# Nanobody substitutions against a BppU N-terminal domain-containing protein

The target is a BppU N-terminal domain-containing protein from Archaea.

Target sequence: MKDIEFKLNSTDIHPNSEIKGTITVSYPGRYDGVVINTQILDSNEHITYKSYNGKTISNNVARLFINKDVMIDDKAEFTAVIKFEPTQEYEVKFRASIIEQHKEIESQIIFAKYSN

Starting nanobody, numbered sequentially rather than by an antibody scheme: QVQLVESGGGLVQAGGSLRLSCAASGSISSLNFTGWYRQAPGKQRELVAAIMSLGSTEYGDFVKGRFTISRGNAKNTVYLQMNSLSVEDTAVYYCAAGLPGQDLSDPKYWGQGTQVTVSS

Predicted structure:
């Protein structure tokens, strides 16, 4: 069994619709937190992260770090949207990783689709 | 229900090439990705390459540009072109496929596997 579990509420993403992700860490050793890296393939656009673990943000970037200090029971959650008007179907790569000392311990990757 | 059948495995000398094929049948329109995984004796199964429904690809770090995954014109066949093979590539290679929401490390459907043996 892997030490990281990553889930998305949906893999069919539409403009301005809420994306919710959950990450559960069961890694027995020390870690600093988790990183979500989201790439919208064939596009220069980024996802907009709206919250993590109850904290409101507005980060239009590919990477979100969630420090272990806010992860109650080794759980992280985030919300996000993709805002730009799609001109095609896009594949969206979500990579969730356990991070220790700037290194990836383990990761999971989910692909979703973004379109009208 | 999806069925996956691998072919193309065998014995090859180091530095050589081999092409694996995976024929898919059944409810293949429901798949989000199809890929190749390998397991060497005493090692965990690992991703070699995956191709998504829209054509994006993902490779295991050890591939380092040596292998290429592609999909056939009819879309029911997936290929793995393996070049510059070394003895460390010796393993059973599995075709596998996943549904939407599954992560690339845990596909739902698996083939029986095909042996690739690289001799020095």
């Amino acid at each position: 069994m892997k030490d990281i579990e990553f889930k998305l509420n949906s893999t069919d993403i539409h403009p301005n619709s809420e994306i919710k992700g959950t990450i559960t860490v069961s890694y027995p050793g020390r870690y600093d937190g988790v990183v979500i890296n989201t790439q919208i393939l064939d596009s220069n656009e980024h996802i907009t992260y709206k919250s993590y673990n109850g904290k409101t943000i507005s980060n239009n970037v590919a990477r979100l770090f969630i420090n272990k200090d806010v992860m109650i029971d080794d759980k992280a959650e985030f919300t996000a949207v993709i805002k730009f008007e799609p001109t095609q179907e896009y594949e969206v790569k979500f990579r969730a990783s356990i991070i220790e000392q700037h290194k990836e311990i383990e990761s999971q990757i989910i692909f979703a689709k973004y379109s009208n | 229900q999806v069925q996956l059948v691998e072919s193309g495995g065998g014995l090859v000398q180091a530095g050589g090439s081999l092409r694996l094929s995976c024929a898919a049948s059944g409810s293949i329109s429901s798949l989000n990705f199809t890929g190749w995984y390998r397991q060497a004796p005493g090692k965990q199964r690992e991703l070699v390459a995956a191709i998504m429904s829209l054509g994006s690809t993902e490779y295991g770090d050890f591939v380092k540009g040596r292998f290429t995954i592609s999909r056939g014109n009819a879309k029911n066949t997936v290929y793995l072109q393996m070049n510059s093979l070394s003895v460390e590539d010796t393993a059973v290679y599995y075709c596998a496929a996943g549904l939407p929401g599954q992560d690339l490390s845990d596909p739902k459907y698996w083939g029986q596997g095909t042996q690739v043996t690289v001799s020095s």

All structures and binding effects described here are computed predictions, and none has been measured.

## The CDR3 loop

Problem: The starting nanobody is the first template, the running best on which each substitution is made. How does p.Pro100Thr in its CDR3 fare?

Solution: The design is far inferior by the score. Pro100 only grazes target Thr11, yet with threonine the complex cannot be modelled with confidence. So faint a contact does not explain the loss; proline's rigid ring may instead help shape the loop.

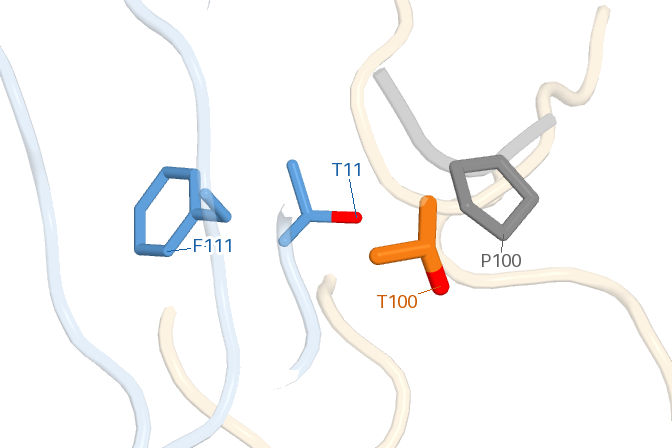
The p.Pro100Thr site, with the old side chain in gray, the new one in orange, and target Thr11 and Phe111 in blue. Dashes in these pictures mark polar contacts in a single prediction; only those that persist from model to model count as bonds in the text.

Problem: What does p.Ser105Asp, further along CDR3, do to the design?

Solution: By the score it is far superior, and it becomes the template. Ser105 hydrogen-bonds to target Lys2, whereas aspartate packs against that lysine and forms a salt bridge with it. Pairing opposite charges probably accounts for the gain, which comes even though binder Leu104 loses its packing on target Phe111.

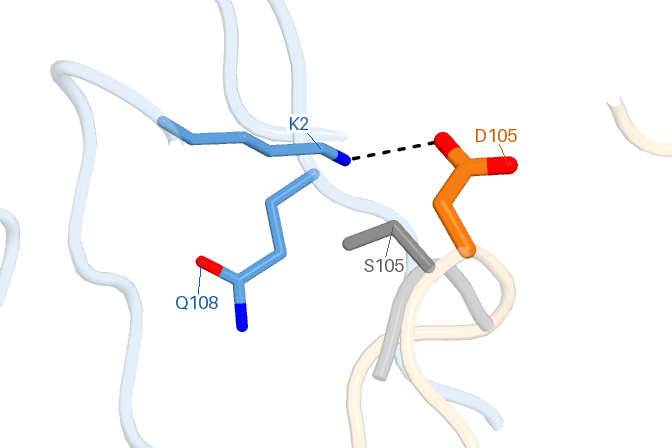
The p.Ser105Asp site with target Lys2 and Gln108.

Problem: With Asp105 carried forward, what follows from p.Gly101Tyr in CDR3?

Solution: The result is far inferior by the score. Gly101 lies in light contact with target Thr11 and Ile110, and the tyrosine design has no reliable predicted placement. There may be no room for an aromatic ring, or the loop may need glycine's backbone freedom.

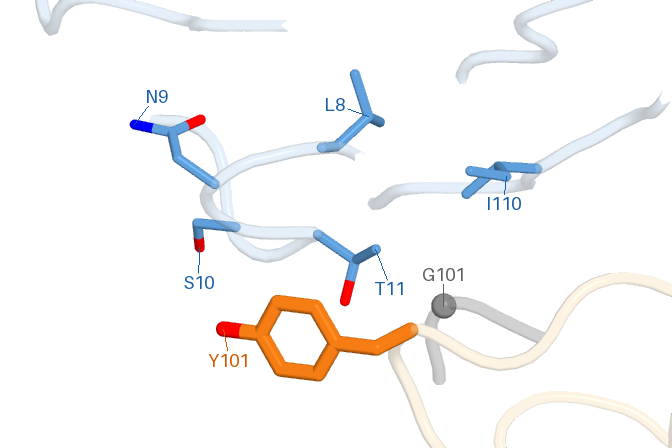
The p.Gly101Tyr site with target Leu8, Asn9, Ser10, Thr11 and Ile110.

Problem: How does p.Pro100Asn in CDR3 compare with the template?

Solution: It is far inferior by the score. Asparagine packs on target Thr11, which proline only brushes. Binder Gly55 also gains a backbone hydrogen bond to target Glu91, and binder Asp103 settles against target Lys2. These gains do not explain the outcome, but the losses with both threonine and asparagine suggest that proline's backbone constraint matters.

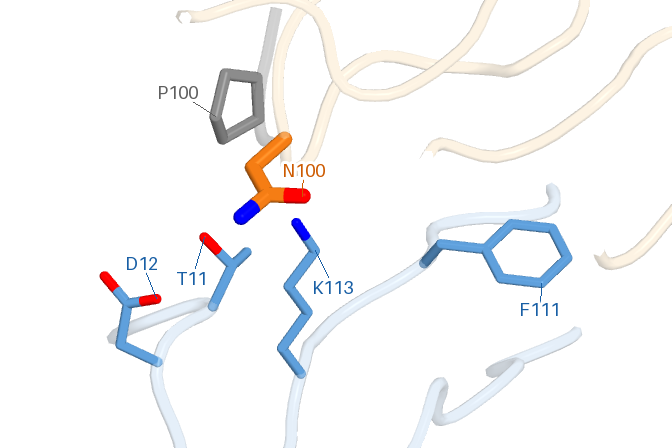
The p.Pro100Asn site with target Thr11, Asp12, Phe111 and Lys113.

## CDR2 and the middle of CDR3

Problem: What is the effect of p.Leu54Ser in CDR2?

Solution: Serine leaves the design far inferior by the score. Leu54 rests against target Glu89, Glu91 and Lys113, and its backbone hydrogen-bonds to Glu91. With serine, no dependable pose emerges. These charged target side chains have nonpolar stems, which serine is probably too short and polar to cover.

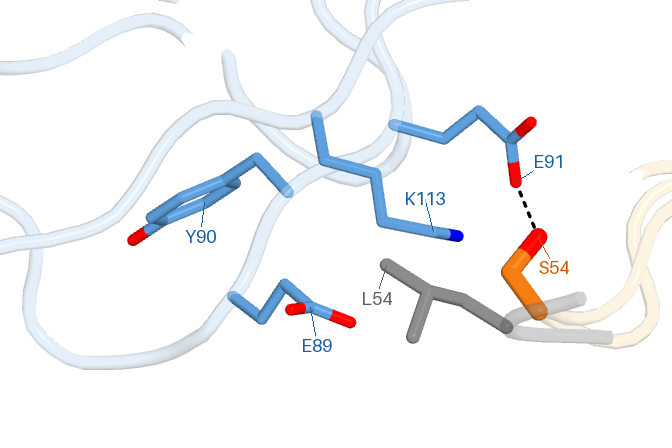
The p.Leu54Ser site with target Glu89, Tyr90, Glu91 and Lys113.

Problem: And what of p.Leu54Tyr at the same position?

Solution: This design is also far inferior by the score. Its placement is uncertain, so it is unclear whether any of leucine's contacts survive. A broad, rigid ring may fit poorly where the branched leucine sits.

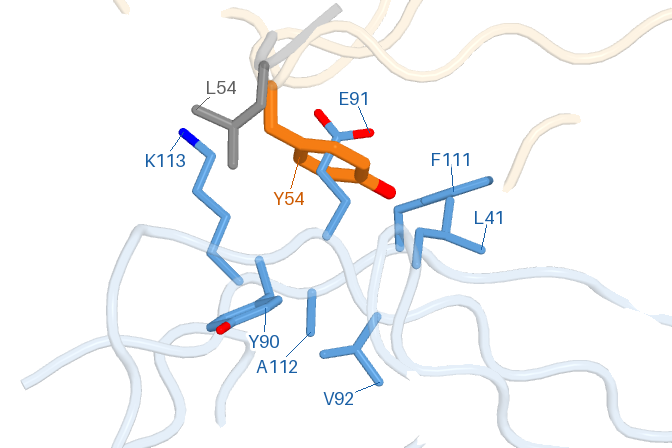
The p.Leu54Tyr design laid onto the template's pose, with target Leu41, Tyr90, Glu91, Val92, Phe111, Ala112 and Lys113.

Problem: Where does p.Ser56Val, also in CDR2, rank?

Solution: By the score, it is far inferior to the template. Ser56 packs on target Glu91, and valine keeps that contact while reaching target Leu41 and Phe111. The added packing does not account for the drop. One possibility is that a side chain branching so near the backbone strains the loop.

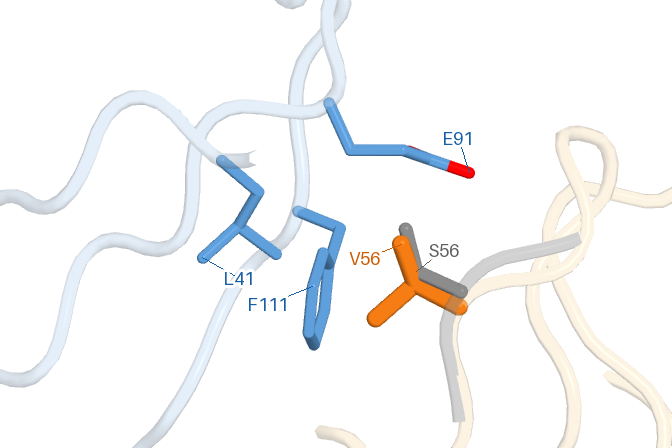
The p.Ser56Val site with target Leu41, Glu91 and Phe111.

Problem: How does the design respond to p.Gln102Arg in CDR3?

Solution: It becomes far inferior by the score. Gln102 only skims target Ile109 and Ile110, and the arginine design yields no trustworthy complex. The contacts leave open whether length, charge or something else is responsible.

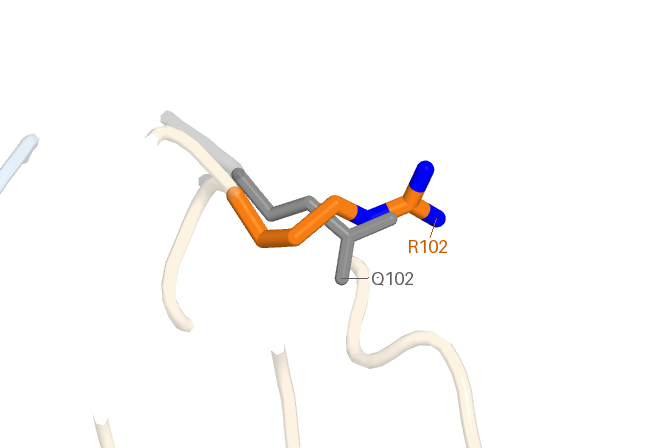
The p.Gln102Arg site, with no target residue close enough to be drawn.

## CDR1 and CDR2 around target Phe111

Problem: What happens with p.Asn32Leu in CDR1?

Solution: The design is superior by the score and takes over as the template. Asn32 makes only marginal contact with target Phe111 and Lys113, while leucine packs on target Glu91 and Phe111. A nonpolar side chain plausibly suits the aromatic ring better than an amide does. CDR2 adjusts too: binder Ser53 shifts its hydrogen bonding from target Lys113 to Glu91, and binder Leu54 trades packing on target Lys113 for Tyr90.

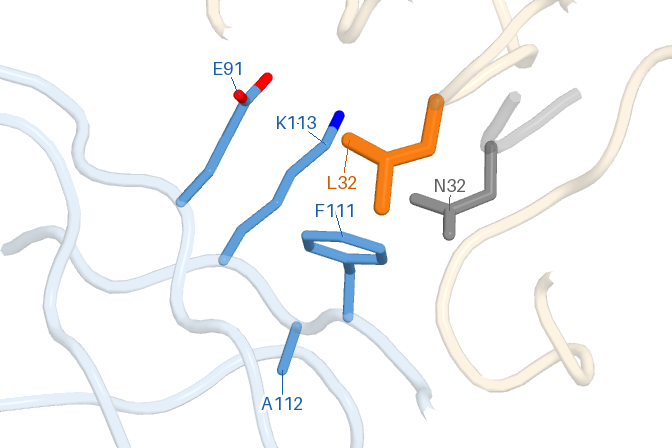
The p.Asn32Leu site with target Glu91, Phe111, Ala112 and Lys113.

Problem: The template now carries Leu32 and Asp105. How does p.Met52Leu in CDR2 fare?

Solution: Superior by the score, this design becomes the next template. Met52 packs on target Phe111, and leucine lies against both Phe111 and Glu91. Its compact, less flexible shape may fit this patch more snugly. Nearby, binder Phe33 gains packing on target Phe111 as binder Glu58 loses it, and binder Leu32 exchanges target Glu91 for Lys113.

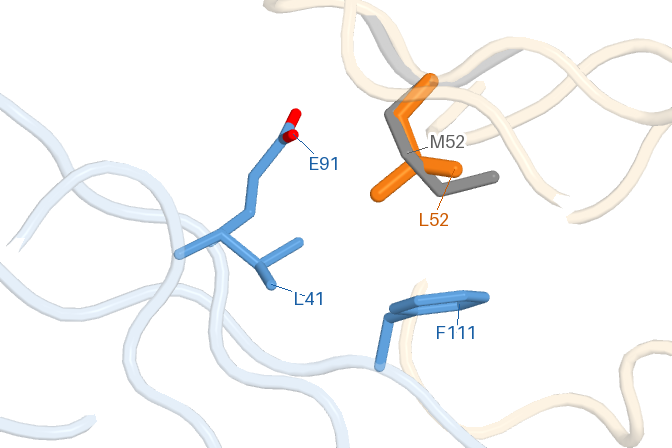
The p.Met52Leu site with target Leu41, Glu91 and Phe111.

Problem: With Leu52 also retained, what does p.Leu32Arg in CDR1 do?

Solution: It gives a design inferior by the score. Leu32 packs on target Phe111 and Lys113. Arginine forms a salt bridge with target Asp12 and a hydrogen bond to the Phe111 backbone, but its packing on Lys113 brings like charges together.

Elsewhere, binder Phe33 and Pro100 lose their packing on target Phe111 and Thr11, respectively, and binder Gly101 loses its backbone hydrogen bond with Phe111. Repulsion and these losses probably outweigh the new polar contacts.

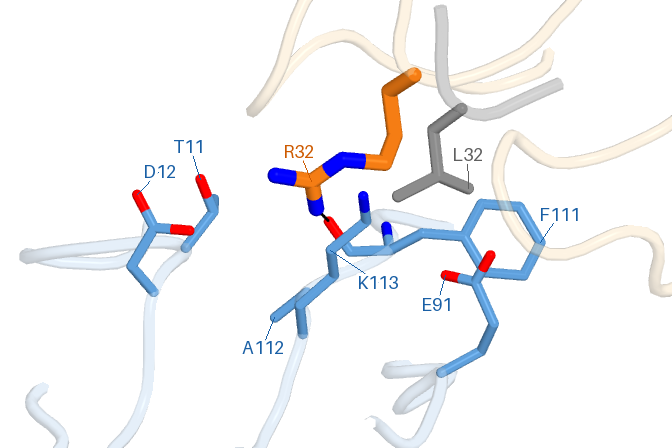
The p.Leu32Arg site with target Thr11, Asp12, Glu91, Phe111, Ala112 and Lys113.

Problem: How does p.Phe33Trp, at the next CDR1 position, compare?

Solution: The design is about level with the template by the score, and Phe33 stays. Either ring packs on target Phe111, while with tryptophan binder Leu32 switches from target Lys113 to Glu91. The larger aromatic seems to do much the same job.

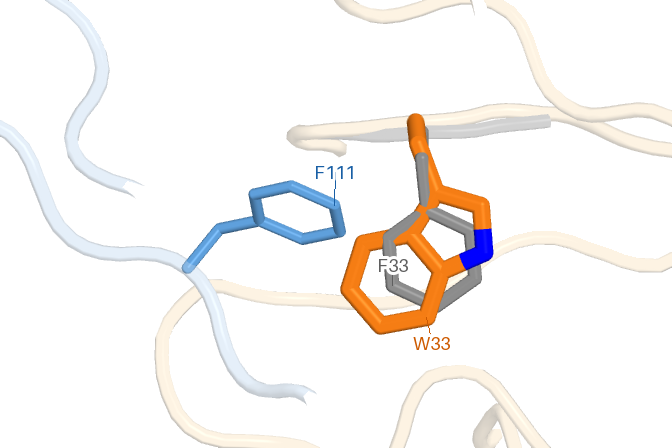
The p.Phe33Trp site with target Phe111.

## The CDR3 and CDR2 sides of the interface

Problem: What is the outcome of p.Leu104Asp in CDR3?

Solution: The design is far inferior by the score. In this template, Leu104 packs on target Ile109 and Phe111, and its backbone hydrogen-bonds with that of Ile109. Aspartate leaves the predicted complex uncertain, likely because a charge is costly to bury against these hydrophobic side chains.

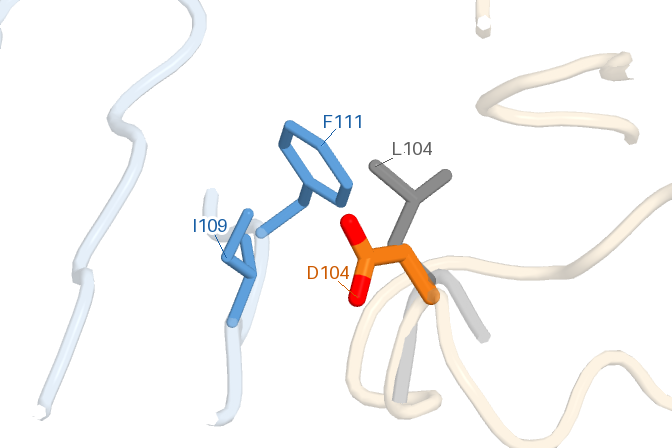
The p.Leu104Asp site with target Ile109 and Phe111.

Problem: What about p.Asp103Ala, one residue earlier in CDR3?

Solution: Alanine is inferior by the score. Asp103 forms a salt bridge with target Lys2 and packs on target Gln108. Alanine keeps only the packing, which points to the lost charge pair as the cause.

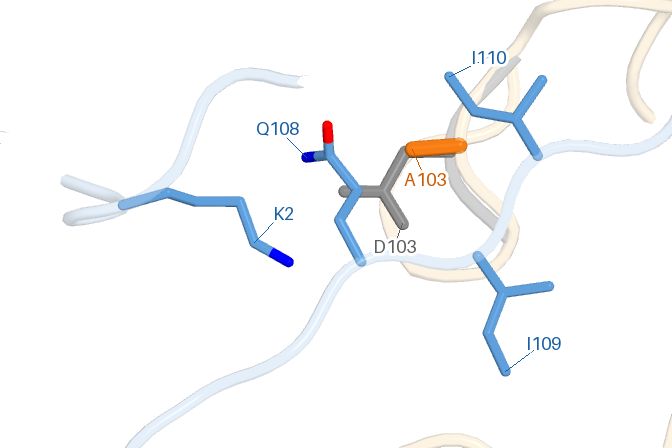
The p.Asp103Ala site with target Lys2, Gln108, Ile109 and Ile110.

Problem: How does p.Ser56Glu in CDR2 turn out?

Solution: By the score, the design is inferior. Ser56 now sits at the fringe of target Leu41 and Asp42. Glutamate packs on Leu41 but puts its negative charge near Asp42, where repulsion is plausible. Since uncharged valine also loses ground, this position may more generally prefer a small polar residue.

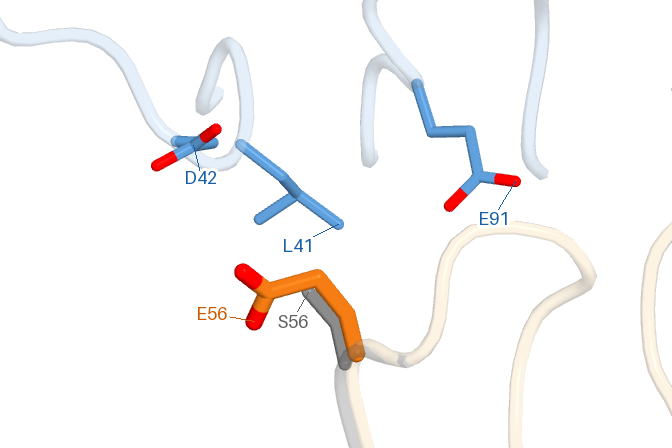
The p.Ser56Glu site with target Leu41, Asp42 and Glu91.

Problem: Where does p.Gln102Gly in CDR3 stand against the template?

Solution: It is inferior by the score. Glycine, like glutamine, has only glancing contact with target Ile109 and Ile110, so the contacts offer no explanation. Together with the arginine result, this may reflect a role for glutamine in the loop's conformation.

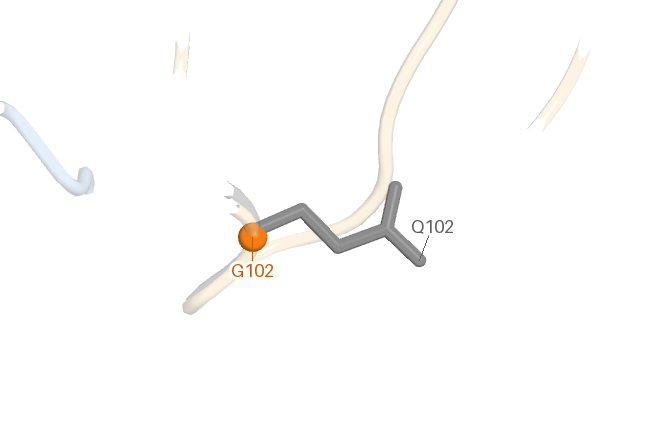
The p.Gln102Gly site, with no target residue close enough to be drawn.

Problem: What comes of p.Leu104Tyr in CDR3?

Solution: This design proves far inferior by the score. Tyrosine preserves the backbone hydrogen bond with target Ile109 and the packing on Ile109 and Phe111, but binder Phe33 loses its own packing on target Phe111. The bulkier ring may disturb this shared patch, though the contacts only partly explain so large a drop.

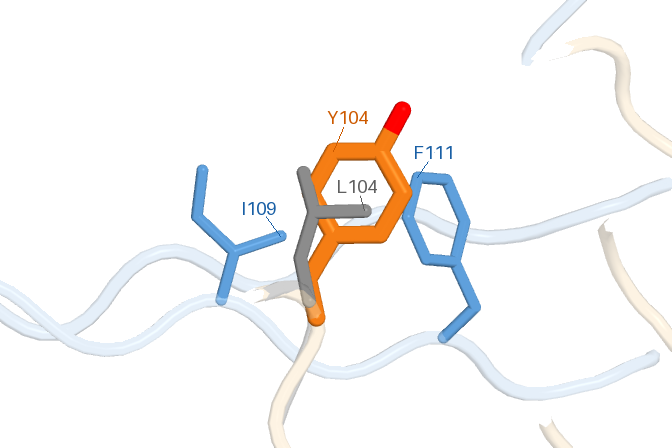
The p.Leu104Tyr site with target Ile109 and Phe111.

Problem: How does p.Leu54Arg in CDR2 fare?

Solution: It roughly ties with the template by the score, so Leu54 remains. Arginine keeps the packing on target Glu89 and Glu91 and the backbone hydrogen bond to Glu91. It adds a hydrogen bond to the Glu89 backbone but gives up packing on target Tyr90, and binder Ser53 loses its hydrogen bond to Glu91. Unlike serine or tyrosine, arginine has a flexible aliphatic stem that may stand in for leucine.

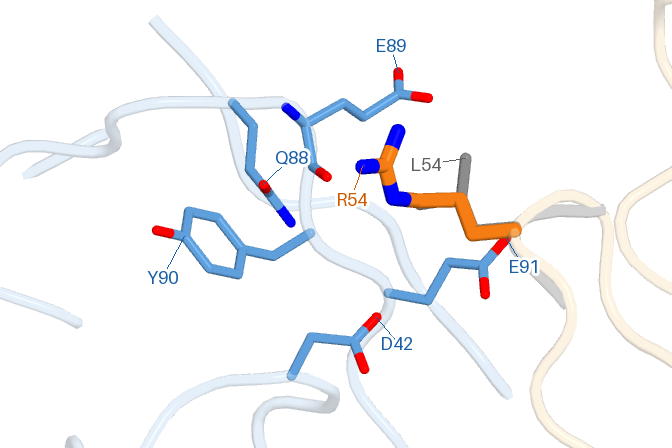
The p.Leu54Arg site with target Asp42, Gln88, Glu89, Tyr90 and Glu91.

## The whole interface

The best design overall carries p.Asn32Leu, p.Met52Leu and p.Ser105Asp. It is far superior to the start by the score, and its interface is predicted with confidence.

Final nanobody sequence: QVQLVESGGGLVQAGGSLRLSCAASGSISSLLFTGWYRQAPGKQRELVAAILSLGSTEYGDFVKGRFTISRGNAKNTVYLQMNSLSVEDTAVYYCAAGLPGQDLDDPKYWGQGTQVTVSS

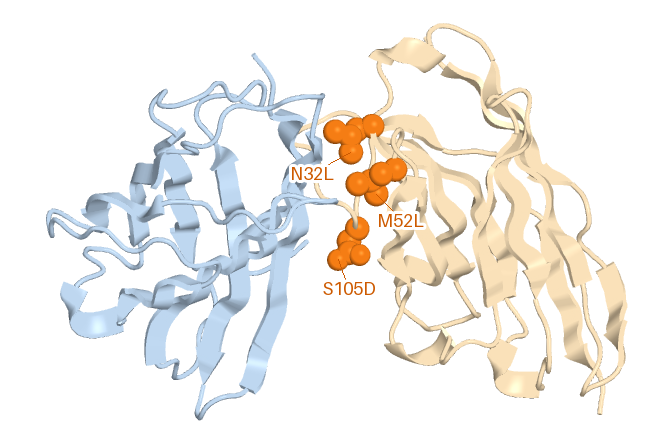
The final complex, with the target in pale blue, the binder in pale orange and the side chains that differ from the start as orange spheres.

The predictions favor a hydrophobic cluster around target Phe111, built from leucines at binder positions 32, 52 and 104 and either phenylalanine or tryptophan at 33. They also favor aspartates at binder positions 103 and 105, both paired with target Lys2. The backbones of binder Gly101 and Leu104 hydrogen-bond to the target strand at Phe111 and Ile109, an arrangement that binder Pro100 and Gln102 may support.

Against target Glu89 and Glu91, binder position 54 does best with leucine or arginine. In the modelled complex, binder Ser53 hydrogen-bonds to target Glu91 and binder Glu58 forms a salt bridge with target Lys93, though no substitution tests either.

On the binder, the predictions argue against replacing Pro100, Gly101 or Gln102, and against tyrosine at 54 or 104, serine at 54, aspartate at 104 and valine at 56. They also disfavor placing like charges beside target Lys113 or Asp42. Additional contacts alone do not ensure stronger predicted binding.